# Shaping a nanobody interface against a Rap1a immunity protein

The target is a Rap1a immunity protein domain-containing protein from Pseudomonas.

Target sequence: MKAWIGAVALAGMASGNAMAVDGNQLLGWCKAALRTTDGMDKGTPTFGTGYCMATVSSVMDIVYGIGDELPQKYRACPPSVGISYAQGIRIVVKYLEDNPKTLQLESTVLTMAALRAAYPCTK

Starting nanobody, numbered sequentially rather than by an antibody scheme: QVQLQESGGGLVQPGGSLRLSCAASGSLSGPYNVGWYRQVPGKERELVATITRRGRADFADSARGRFTISRGNAKNTVYLQMNNLKPEDTAVYYCWSYRFSLRGEETWGQGTQVTVSS

Co-folded model of the target and the binder:
């Protein structure tokens, strides 16, 4: 009995049908997250606002935690004292609005690009 | 949320050393950067040193090479070792923490006086 059919089915299922979240989705979701932060929305968190919060906070945590282990050309140099996650989200929204030609890129790439653009390393 | 208490300040001669300690009322593990500021009367508080939650230190130019910072997370403590002290290091030293969160939170200690004079 050949395992070819089983391997093909597992590869199809393992490759998944999930699409990476791009800058278009991130922009809309992060705008919604800021409205919740500013007290404009009273409803429960949505998947999108949760995604924005998690993505931005996770990238910021990497930047502050181990970011100096990145190659210099990929580093961001935010204030050593720290910035809030809400500030990080505002930076991401501004970057996405200013760079519409990049919106097809993956959300984590754009989040890092936004932080690098806001906080370039001069050294 | 976290309360900070400094100790270890005092009078020291130029060239001497002091070690400041900052005790937190709770755990500093997790989403905290911590550090030290100092203030000379009539001037703004200035950053001296920071240390990230994973132990990466950064220093103001005036402190670099003379001061070191460390955290004892098991004791909820931050230390500032100050060597080769100069009269211009005379100030009130404040322990400080920043909690990463949606809005961010700063917390300050009460301050400890460091005086460097002959």
């Amino acid at each position: 009995m050949k395992a070819w059919i089983g391997a093909v089915a597992l590869a199809g299922m393992a490759s998944g049908n999930a699409m990476a979240v791009d800058g278009n989705q991130l922009l809309g979701w992060c705008k919604a997250a800021l409205r919740t932060t500013d007290g404009m929305d009273k409803g429960t968190p949505t998947f999108g606002t949760g995604y924005c919060m998690a993505t931005v906070s996770s990238v910021m945590d990497i930047v502050y935690g181990i970011g100096d282990e990145l190659p210099q050309k990929y580093r961001a140099c935010p204030p050593s004292v720290g910035i809030s996650y809400a500030q990080g989200i505002r930076i991401v929204v501004k970057y996405l609005e200013d760079n519409p030609k990049t919106l097809q890129l993956e959300s984590t790439v754009l989040t890092m690009a936004a932080l690098r653009a806001a906080y370039p390393c001069t050294k | 949320q976290v309360q900070l208490q400094e100790s270890g300040g005092g009078l020291v001669q130029p060239g001497g050393s002091l070690r400041l300690s900052c005790a937190a009322s709770g755990s500093l593990s997790g989403p905290y950067n911590v550090g030290w500021y100092r203030q000379v009367p009539g001037k703004e508080r200035e950053l001296v040193a920071t240390i990230t939650r994973r132990g990466r230190a950064d220093f103001a130019d005036s402190a670099r090479g003379r001061f070191t910072i460390s955290r004892g997370n098991a004791k909820n403590t931050v230390y500032l070792q100050m060597n080769n002290l100069k009269p211009e290091d005379t100030a009130v030293y404040y322990c400080w923490s920043y909690r990463f969160s949606l809005r961010g939170e700063e917390t300050w200690g009460q301050g400890t006086q460091v005086t460097v004079s002959s």

All structures and binding effects here are model predictions, so experiments might show something different.

## CDR3 along the target's G82 to A86 stretch

Round 1 makes the substitutions S101N and L102G, and scores far below the starting design, our first reference. In that reference, binder S101 and L102 form backbone hydrogen bonds with target Y85 and A86, and the leucine rests against target T37, M53 and A86. The variant cannot be placed reliably. Glycine removes a hydrophobic side chain and may loosen the loop, though the asparagine could also contribute.

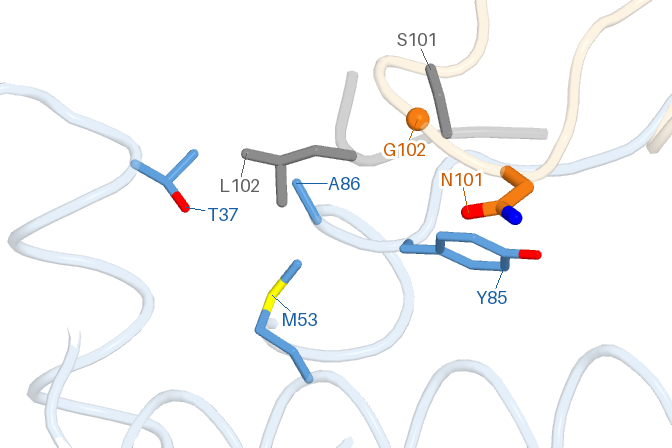
S101N and L102G laid onto the reference pose, with old side chains gray, new ones orange, and target T37, M53, Y85 and A86 blue. These views use one predicted model apiece and draw its polar contacts as dashes; the text follows the consensus of the predictions, so the two can differ.

Round 2 tries Y98N with S101R and is predicted to bind far worse, so the starting design stays. Binder Y98 lies against target G82 and I83 and hydrogen bonds to the backbone of I83 and S84. Asparagine probably cannot cover that surface as a ring does, but there is no dependable pose, and its effect is mixed with the arginine's.

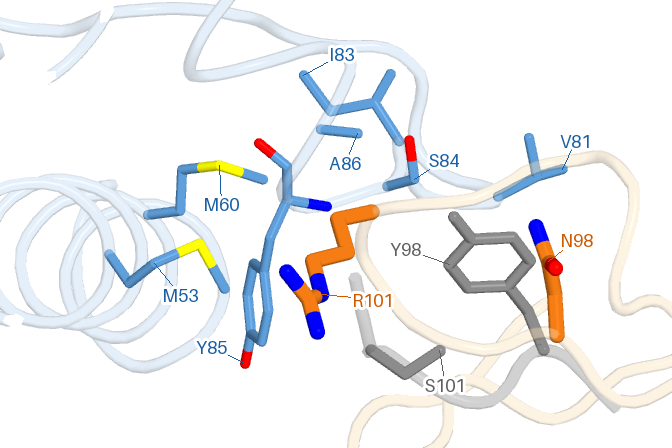
Y98N and S101R laid onto the reference pose, near target V81, I83, S84, Y85 and A86.

In round 3, Y98F and L102M are predicted to strengthen binding, and the variant becomes the reference. Binder F98 gives up the tyrosine's hydrogen bonds but still covers target G82 and I83. M102 keeps the leucine's contacts and also reaches target Y85 and I89. A longer, flexible side chain plausibly fits this largely hydrophobic patch better, although neither substitution is tested alone.

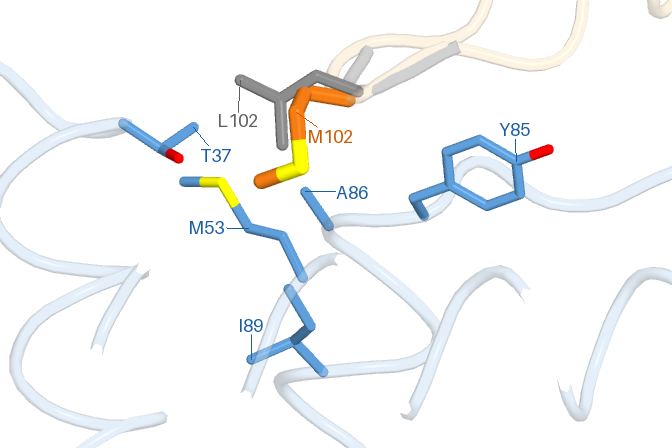
L102M among target T37, M53, Y85, A86 and I89.

Round 4, S101Y with M102F, scores far below the new reference and is dropped. No reliable pose remains to compare with the earlier backbone bonds and methionine packing. Neighbouring rings might crowd a loop that runs so close to the target, but either one could be responsible.

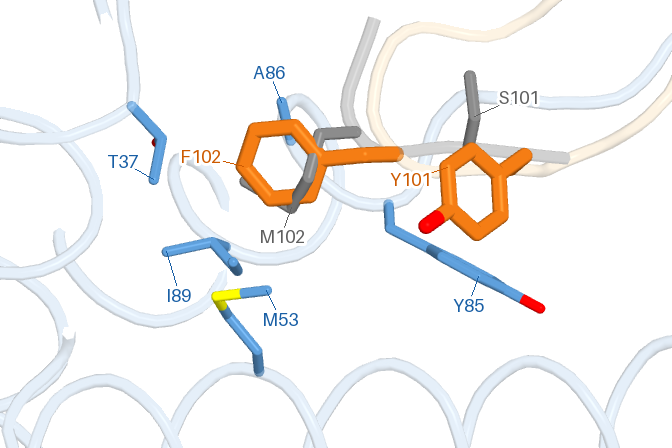
S101Y and M102F with target T37, M53, Y85, A86 and I89.

Round 5 combines F98R and G104A, which are predicted to weaken binding greatly and are discarded. The arginine puts a charge where the binder's ring meets target G82 and I83, while alanine adds a methyl group where G104 only grazes target S84. With the binding geometry now uncertain, loss of the ring is a reasonable but unproven explanation.

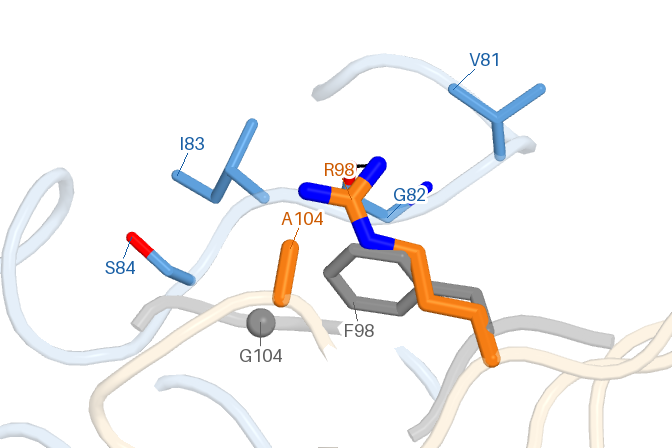
F98R and G104A beside target V81, G82, I83 and S84.

## The CDR2 edge and its CDR3 neighbours

With R53H and F100Y, round 6 is predicted to bind worse, leaving the reference unchanged. Binder R53 forms a salt bridge with target D61, whereas the shorter, mostly neutral histidine makes no lasting contact. Y100 touches target Y64, G82 and Y85 just as F100 does, which points to the lost charge pair as the likelier cost.

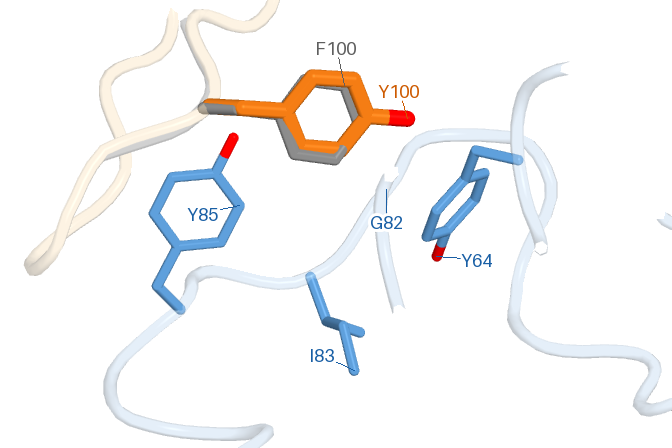
F100Y against target Y64, G82, I83 and Y85.

Round 7 changes the same positions through R53L and F100P, and also scores below the reference. The salt bridge to target D61 disappears again. Proline retains target Y85 and gains a backbone hydrogen bond to it, but loses Y64 and G82. Elsewhere, binder Y32 picks up target D61 and Y85, while binder R54 leaves target G65. The new contacts apparently do not repay the losses, and neither substitution is kept.

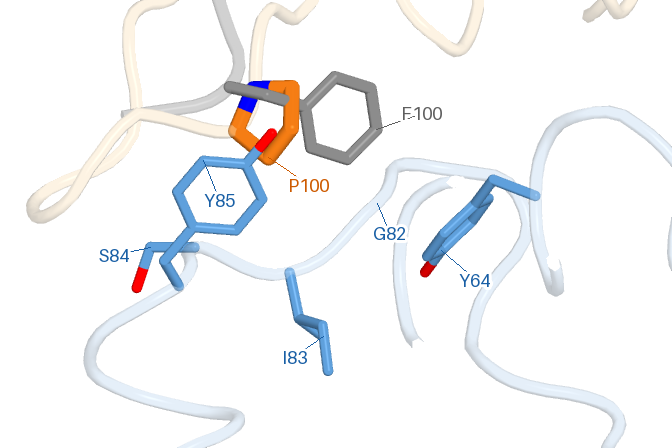
F100P with target Y64, G82, I83, S84 and Y85.

Round 8 introduces R56I and S101Y, is predicted to bind far worse, and is set aside. Isoleucine cannot reproduce the salt bridge from binder R56 to target D68, and tyrosine again adds bulk at a backbone contact with target Y85. Without a trustworthy pose, both remain possible causes.

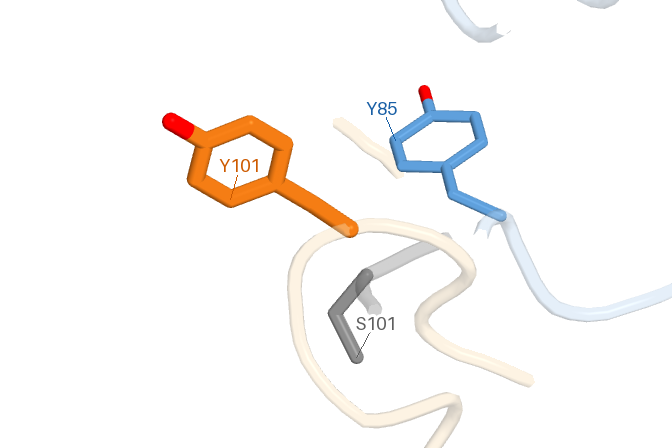
S101Y laid onto the reference pose beside target Y85.

In round 9, T52F and M102L are predicted to weaken binding, so the methionine stays. Binder T52 only brushes target Y64, and its replacement settles against target S80. Returning to leucine at 102 gives up target Y85 and I89. This agrees with the idea that methionine's reach helps, though the new ring may carry its own cost.

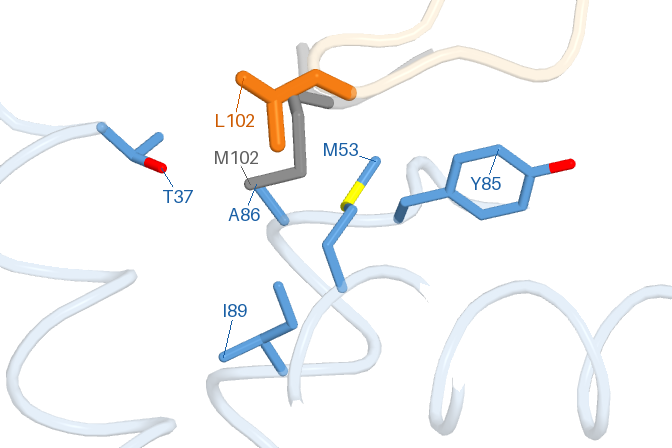
M102L among target T37, M53, Y85, A86 and I89.

Round 10 pairs R54Q with F100L, scores below the reference and is not retained. Binder Q54 extends the arginine's contact with target G65 to I66 and D68, and binder N33, T50 and T52 close in on target S80. However, L100 loses target G82, binder R56 stops packing against target D68, and binder M102 slips off target T37. Added contacts in one place need not offset disturbed packing in another.

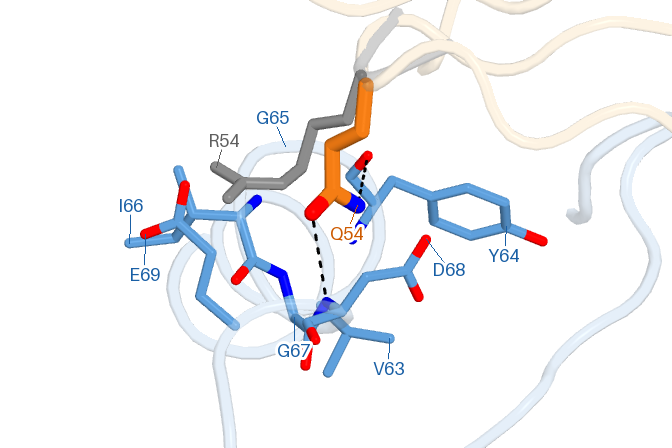
R54Q beside target V63 through E69, with the old binder laid onto the new pose.

Round 11 makes T52G and A57T, and is predicted to bind better; both enter the reference. Binder position 52 loses its faint contact with target Y64, and position 57 has no stable contact before or after. The contacts do not explain this gain, which might come from a change in CDR2's shape or flexibility.

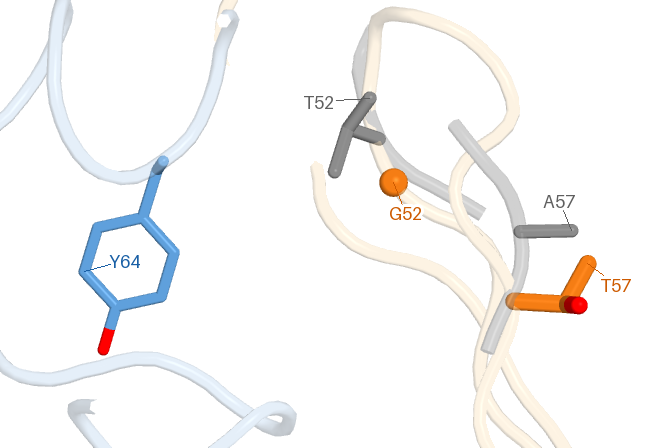
T52G and A57T with target Y64.

## Around the target's S80 to S84 loop and the adjoining helices

Round 12, W96R with F100Y, scores about level with the reference, which is kept. Binder W96 leans on target V81, while the arginine hydrogen bonds to that residue's backbone. Y100 preserves the ring's contacts, and binder R53 and R56 gain interactions with target D61, Y64 and D68. Tyrosine therefore seems tolerable at 100, supporting R53H as the main cost in round 6, although opposing effects could cancel here.

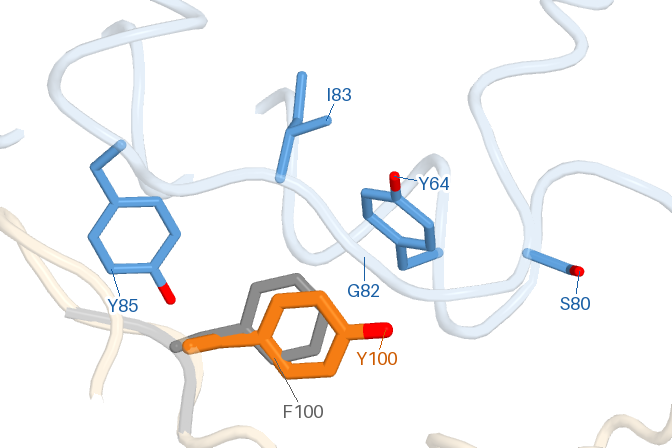
F100Y with target Y64, S80, G82, I83 and Y85.

In round 13, D58E and F98I are predicted to weaken binding sharply and are dropped. Binder D58 sits against target S80 and hydrogen bonds to it, a geometry the longer glutamate may miss. Branched isoleucine may also fit target G82 and I83 less well than a flat ring. The variant has no convincing placement in which to check either idea.

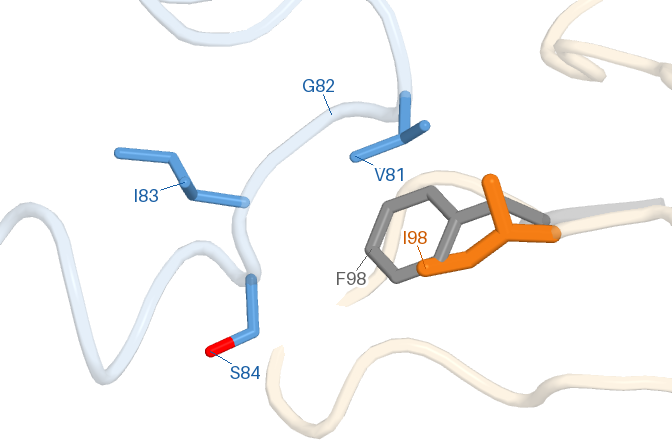
F98I beside target V81, G82, I83 and S84.

Round 14 tests F98E alone and scores far below the reference, so F98 stays. The pose again becomes uncertain, but this time the loss belongs to one position. Glutamate probably pays to shed water beside target G82 and I83 without supplying the ring's packing. Every nonaromatic residue tried at 98 has come with a large predicted loss.

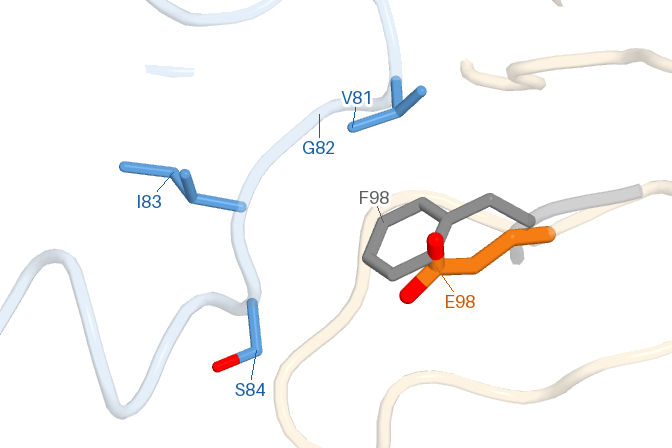
F98E beside target V81, G82, I83 and S84.

With M102W, round 15 is predicted to bind about as well as the reference and is not adopted. Tryptophan keeps the backbone bond to target A86 and most of the packing, trading target Y85 for M40 and D41. Binder R103 also gains a salt bridge with target D38. This patch appears to have room for a large ring, so size at 102 alone is unlikely to explain round 4.

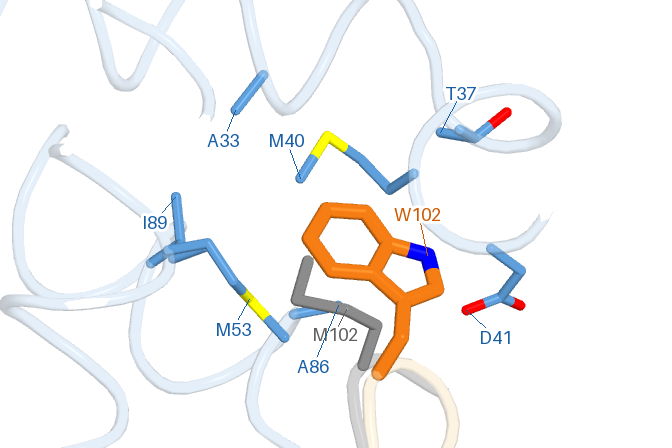
M102W among target T37, M40, D41, M53, A86 and I89.

Round 16 places N33I in CDR1, is predicted to strengthen binding, and becomes the reference. Asparagine's hydrogen bond to the backbone of target S80 gives way to isoleucine packing against target Y64 and V81. Binder R53 also gains packing with target D61, and binder R56 a hydrogen bond to the backbone of target Y64. Covering these hydrophobic side chains seems worth more than the original polar contact.

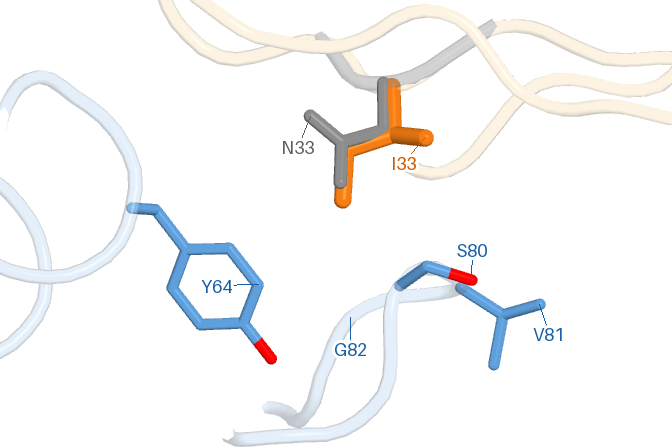
N33I near target Y64, S80, V81 and G82.

Round 17 tries S101Q, which is predicted to bind worse, so serine remains. The backbone bond to target Y85 survives and binder R103 gains packing against target T37, so the contacts do not account for the decline. A small side chain may simply suit this loop's conformation.

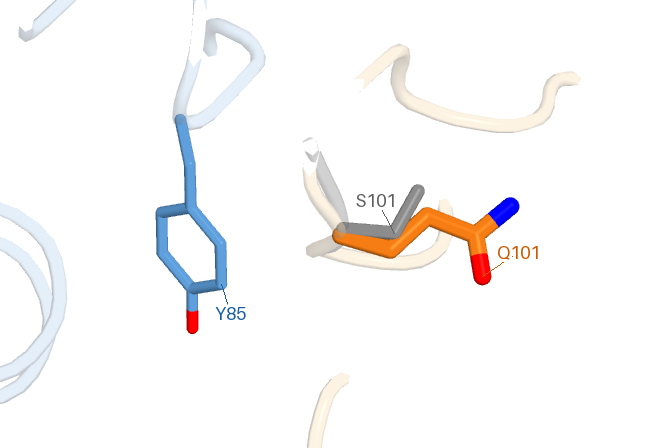
S101Q beside target Y85.

## The whole interface

The best design is the reference from round 16, carrying N33I, T52G, A57T, Y98F and L102M. It is predicted to bind far better than the start, with a confidently modelled interface.

Final sequence: QVQLQESGGGLVQPGGSLRLSCAASGSLSGPYIVGWYRQVPGKERELVATIGRRGRTDFADSARGRFTISRGNAKNTVYLQMNNLKPEDTAVYYCWSFRFSMRGEETWGQGTQVTVSS

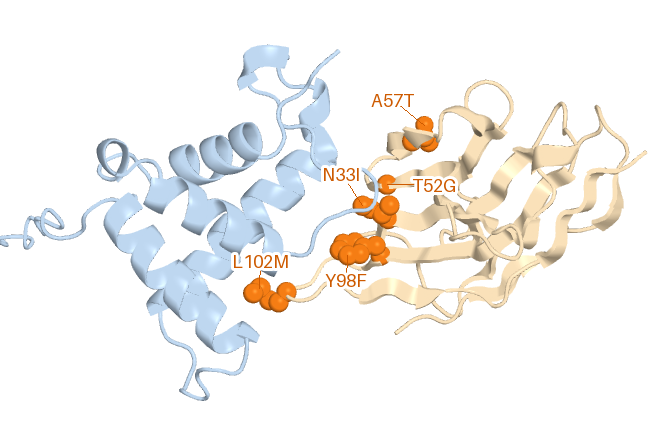
The final complex, with the target pale blue, the binder pale orange, and side chains that differ from the start as orange spheres.

The predictions favor a binder whose CDR3 lies closely along target G82 to A86. That means an aromatic ring at 98, phenylalanine or perhaps tyrosine at 100, and serine at 101, with the backbone of 101 and 102 bonded to target Y85 and A86. At 102 they favor a hydrophobic side chain that spans target T37, M53 and I89, as methionine and tryptophan both do. In CDR1, isoleucine at 33 is preferred for covering target Y64 and V81.

Beside this core, the favored design keeps binder R53, R54 and R56 facing the target's acidic D61, E69 and D68, and binder D58 against target S80. G52 and T57 help as a pair, for reasons the contacts leave open.

The predictions argue most clearly against a charged or other nonaromatic residue at 98 and a larger residue at 101. Variants that strip the side chain from 102, remove the ring at 100 or replace a CDR2 arginine also score lower, though that evidence comes only from paired substitutions.